# Side-chain preferences of a minibinder against an Aphanomyces astaci chromo domain-containing protein

The target is a chromo domain-containing protein from Aphanomyces astaci, possibly one domain of it, with this sequence: MLKVKSIAGHKLVPDVKDFMLEVLWEGFEDIESSWEPLQKLMHECPAVVKNYVEGAKTASEGDALRKAMKRARAKN

The starting binder has 72 residues: SLILALREAIRRAFELADQPSVSKEDLEYMKRKAKELREEVKKVNSPIAKKSIENLEYVVKILENKYKRQNQ

Modelled complex:
């Protein structure tokens, strides 16, 4: 069973207008990261996603990230 | 290693997804690569590899859908 350590980055998937988040797993090296849909992570570990998105609010995609998080939260 | 190969394939798939269009050659390459890597993932008991191949297959499907839309 894998536990999320932190979120290392994000990537917008333009055709579905949704984000993938790069997940660092507890107990694994950073190179062993994986990309997970933001909506899935909002279901499984919303606090980790919220923390990442709040830290990225001034980034170029920060507004889009915040909106995607709000959409995922409303569906949970 | 398998993890590094998966990371590179995912990186390339994301790169293609960011382009205005995707060529048939690039799509077929990614589909072939995903099939090859899936066979390698079957041979190991690695939860990270399993997640990574699922991610790669997801992005490759997005590329396939992108290609189909271009040809309408």

The target site combines strand residues, including K11, V13, M20, E22, W25 and W35, with loops bearing L2, D15, F28 and E32. The binder meets it with helices 1 and 3. All structures and binding verdicts here are predicted rather than measured. Each step mutates the template, meaning the best binder so far.

## The strand face and its charged margins

The first step, F to V at position 14 with R to K at position 69, is expected to leave affinity intact. On helix 1, F14 lies against target K11, M20 and W35, whereas valine reaches only K11. On helix 3, K69 drops the salt bridge to target D15. Two more salt bridges disappear, but new packing, including binder I10 against target W35, may compensate. The template stays.

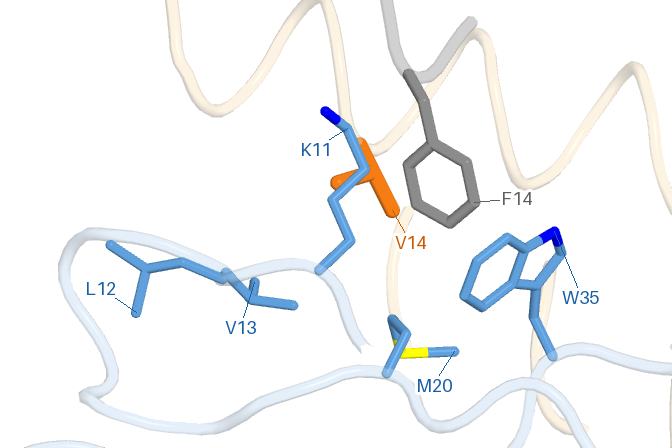
F to V at position 14 near target K11, M20 and W35, with the old side chain gray, the new one orange and target residues blue. Throughout, dashed lines are the polar contacts of just the one model drawn; some don't hold up in repeat predictions, and the text doesn't count them.

For V to L at position 59, the predicted binding verdict is favorable. Valine has no stable partner, while the longer leucine reaches from helix 3 to target M20, plausibly improving hydrophobic packing. Binder N55 also gains a hydrogen bond to target E36. L59 enters the template.

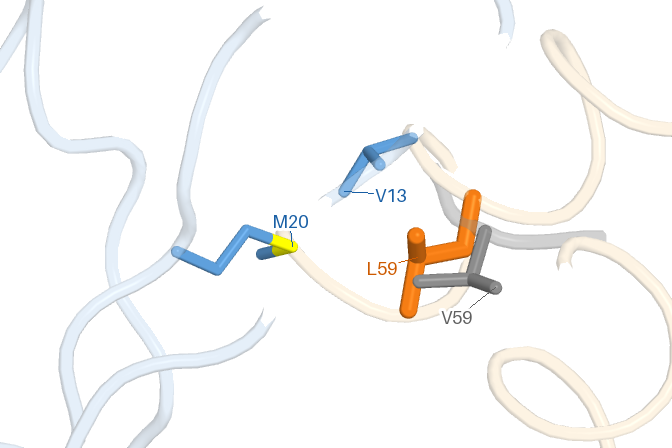
V to L at position 59, with target V13 and M20.

Compared with the template, R to G at position 7 with K to E at position 66 is predicted to reduce affinity sharply. R7 ordinarily pairs with target E22, and K66 with target D15; the variant cannot be placed reliably. Glycine may loosen helix 1 and glutamate may repel D15, but their effects are not separated.

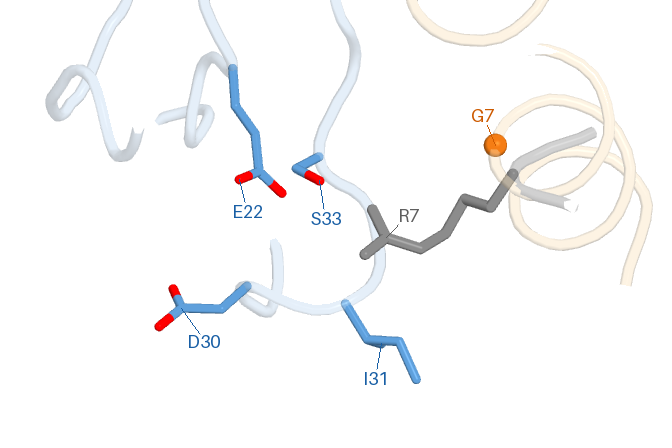
R to G at position 7, near target E22, I31 and S33.

F to N at position 14 with R to E at position 69 is expected to lower affinity greatly. Again no trustworthy pose emerges. Losing an aromatic ring over target M20 and W35 could be responsible, as could placing an acid near target D15.

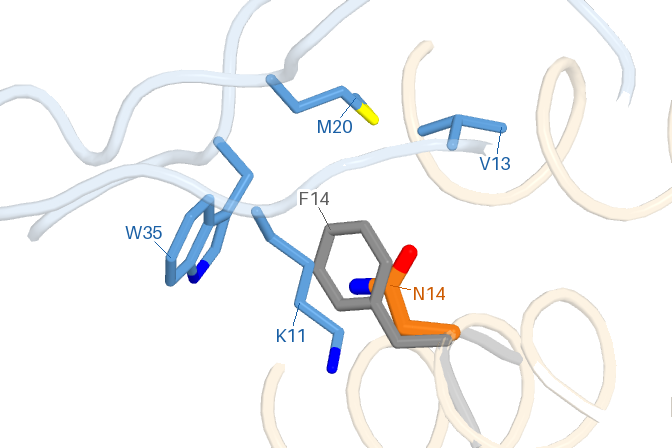
F to N at position 14, overlaid on the template's pose beside target K11, M20 and W35.

For L to M at position 59, the computed verdict is neutral. Methionine keeps the contact with target M20 and adds V13, suggesting that either long hydrophobic side chain serves. Leucine remains.

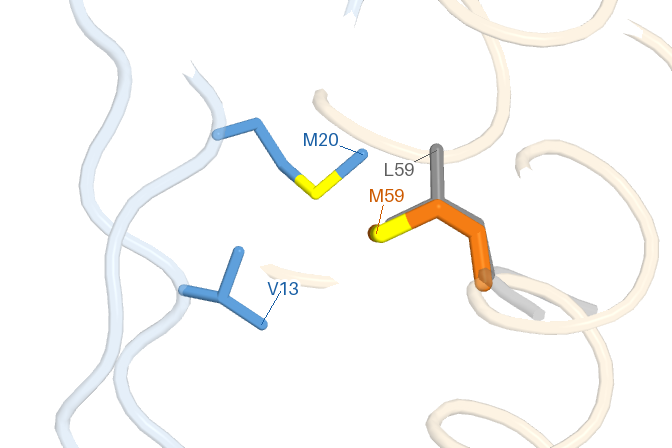
L to M at position 59, with target V13 and M20.

## The loops and the middle of helix 3

R to S at position 7 with S to H at position 46 is predicted to enhance affinity. S7 gives up arginine's contacts with target E22, I31 and S33. In a binder loop, however, H46 rests against target F28 and hydrogen bonds to E32, where serine had no lasting contact. This gain may outweigh the loss, and both mutations are carried forward.

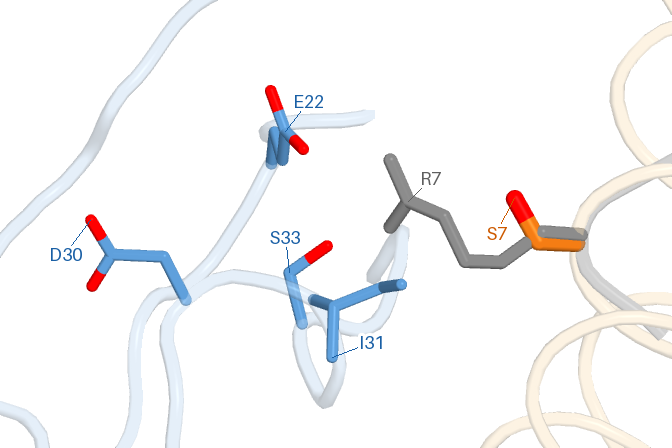
R to S at position 7, near target E22, I31 and S33.

R to L at position 69 is expected to leave affinity intact. The salt bridge to target D15 vanishes, so it appears to contribute little, perhaps because binder K66 also pairs with that acid. The template keeps R69.

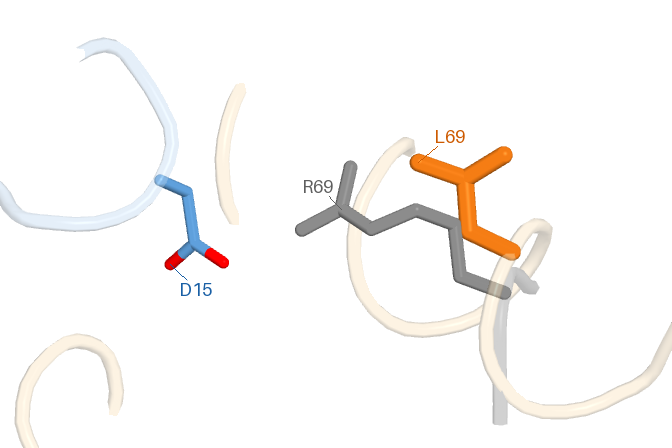
R to L at position 69, with target D15.

For L to V at position 59, the predicted verdict is strongly unfavorable. The shorter side chain only grazes target M20, and binder K66 loses its packing against target D15. As in the earlier comparison of these two residues, reach seems to matter.

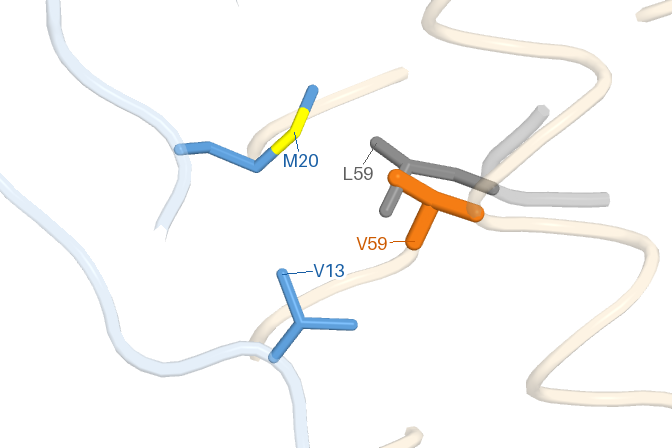
L to V at position 59, with target V13 and M20.

I to L at position 48 with R to N at position 69 is predicted to reduce affinity greatly. Leucine keeps target W25 and F28 but trades L2 for E32, while N69 loses target D15. Since that bridge was dispensable before, side-chain shape at position 48 is the likelier cause, although it is not isolated.

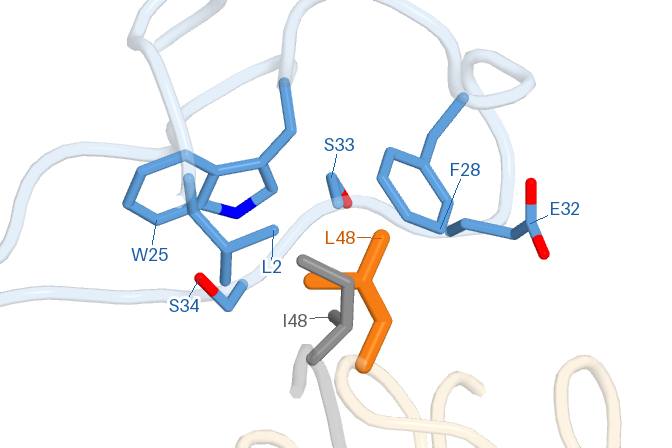
I to L at position 48, among target L2, W25, F28 and E32.

S to R at position 7 with N to T at position 55 is expected to raise affinity greatly. Arginine recovers its salt bridge to target E22, packing on I31 and hydrogen bond to S33. Threonine retains asparagine's packing and backbone hydrogen bond with target W35 but releases M20 and E36; binder L59 also leaves M20. The restored arginine network plausibly helps, but neither mutation can be credited alone. Both join the template.

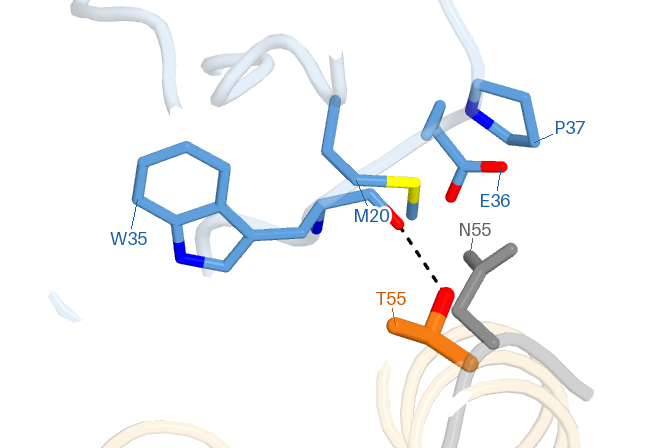
N to T at position 55, beside target M20, W35 and E36.

## Hydrophobic patches and their polar neighbors

For I to V at position 62, the modelled verdict is neutral. Isoleucine touches target V13 and V16, and valine only V13, so the V16 contact appears expendable. I62 stays.

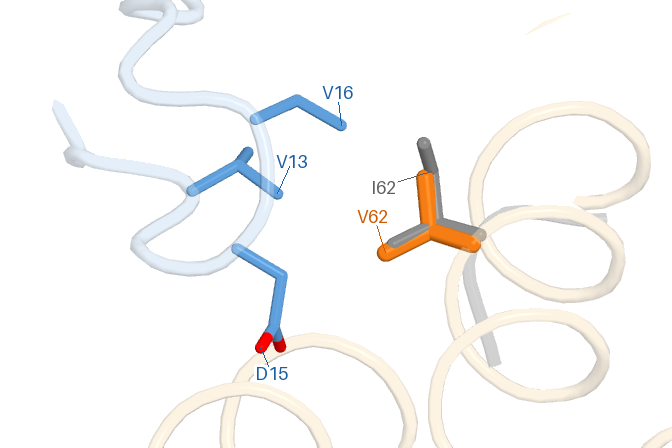
I to V at position 62, near target V13, D15 and V16.

P to V at position 47 with I to S at position 48 is predicted to reduce affinity. V47 keeps target L2 but loses F28. S48 hydrogen bonds to the backbone of target E32 but abandons W25 and F28, and binder H46 also leaves F28. One polar bond probably cannot replace this cover over the aromatic rings.

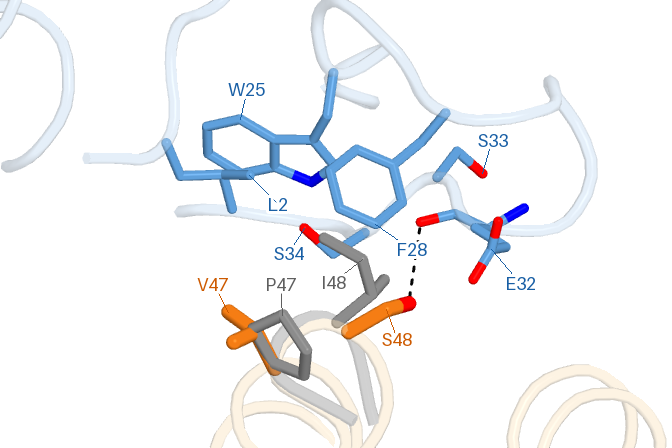
P to V at position 47 and I to S at position 48, with target L2, W25, F28 and E32.

K to Y at position 51 with R to N at position 69 is expected to leave affinity intact. Tyrosine keeps target L2 and W25, adds M1, E36 and a hydrogen bond to the L2 backbone, and removes a positive charge near target K40. These gains may be offset as H46 loses target F28 and E32, and N69 loses D15. Neither mutation is adopted.

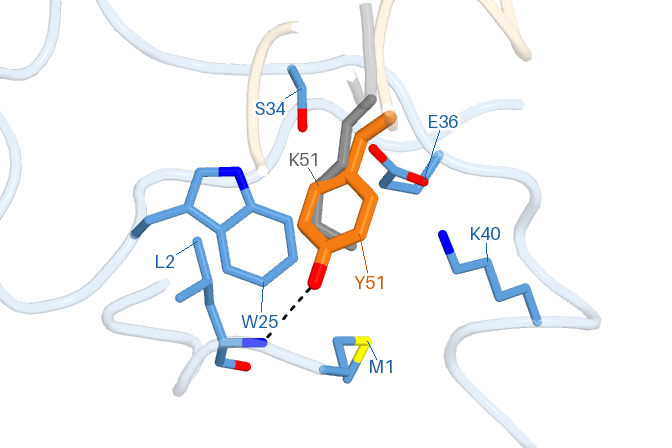
K to Y at position 51, among target M1, L2, W25, E36 and K40.

For F to Y at position 14, the computed verdict is strongly unfavorable. The ring leaves target M20 and W35 for P14, and tyrosine hydrogen bonds to the target L12 backbone. Binder D18 loses its salt bridge to target K11, and H46 loses its contacts. The added hydroxyl seems to draw the ring out of its hydrophobic seat.

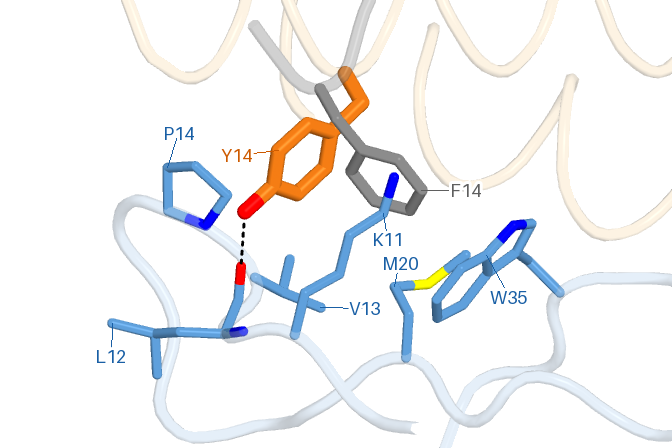
F to Y at position 14, with target L12, P14, M20 and W35.

R to K at position 7 is predicted to preserve affinity. Lysine lacks the salt bridge to target E22 but still engages I31 and S33, adding a hydrogen bond to the I31 backbone. A long, positive donor apparently suffices. The template retains arginine.

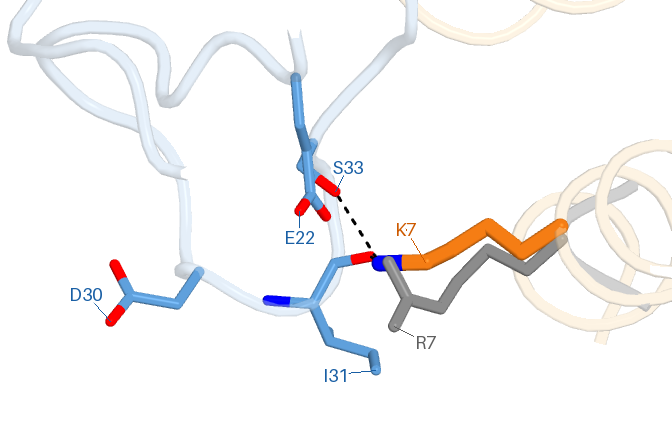
R to K at position 7, near target E22, I31 and S33.

K to I at position 51 with R to M at position 69 is expected to lower affinity. Isoleucine keeps target W25 and exchanges L2 for E36, while M69 loses target D15. Binder H46 disengages as it did with Y51, but here there are no added contacts with target M1 and L2, which may explain the difference.

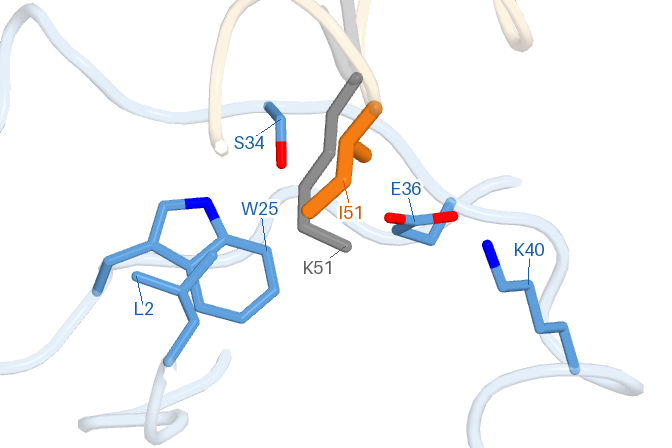
K to I at position 51, among target L2, W25, E36 and K40.

For R to Y at position 7 with I to K at position 48, the predicted verdict is strongly unfavorable. Without a dependable pose, any explanation is tentative. Tyrosine removes the charge that faced target E22, and lysine brings one to the spot where isoleucine covered target W25 and F28.

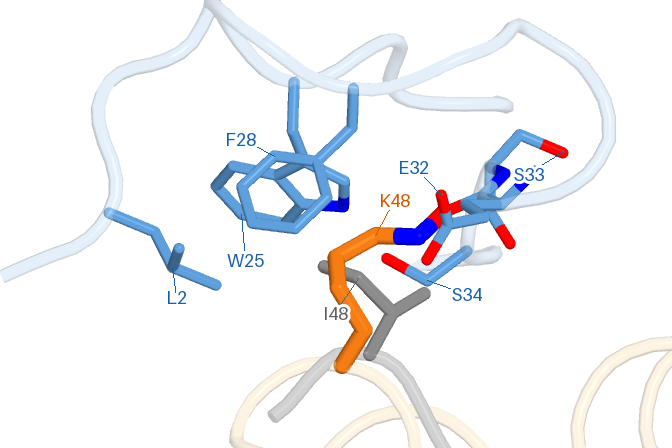
I to K at position 48, near target W25, F28 and E32.

K to R at position 66 is predicted to preserve affinity. Arginine loses lysine's packing against target D15 but maintains the salt bridge, suggesting that charge is the relevant feature. K66 stays.

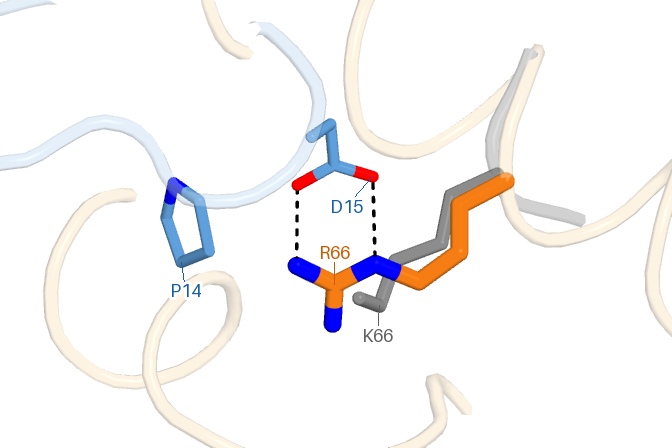
K to R at position 66, beside target P14 and D15.

## The interface as a whole

The best design comes from the tenth step and is predicted to bind far better than the start. It carries S to H at position 46, N to T at position 55 and V to L at position 59: SLILALREAIRRAFELADQPSVSKEDLEYMKRKAKELREEVKKVNHPIAKKSIETLEYLVKILENKYKRQNQ

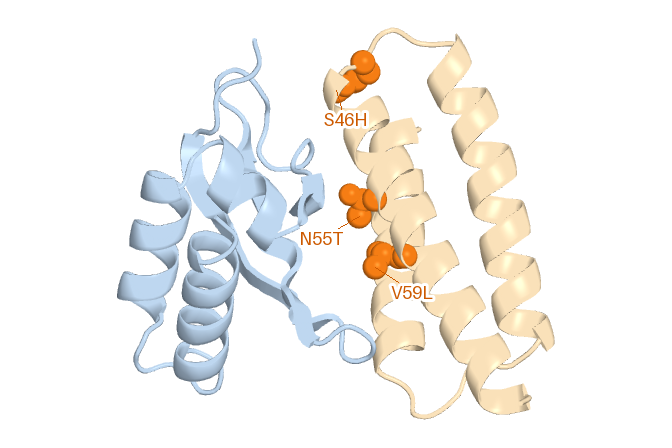
The final complex, with the target pale blue, the binder pale orange and side chains that differ from the start as orange spheres.

On helix 1, the predictions favor phenylalanine at position 14, over target M20 and W35, and arginine or lysine at position 7, reaching target I31 and S33. Around target W25 and F28, they favor binder H46, P47 and I48, with lysine or tyrosine at position 51 touching target L2, though this evidence comes from paired mutations. Further along helix 3, they favor T55 against the target W35 backbone, tested only alongside R7, and leucine or methionine at position 59. Position 66 accepts either lysine or arginine opposite target D15, position 62 tolerates valine, and position 69 can forgo its salt bridge.

The predictions argue most directly against tyrosine at position 14 and valine at position 59. Paired mutations also caution against replacing I48, putting asparagine at position 14, or presenting acidic side chains to target D15.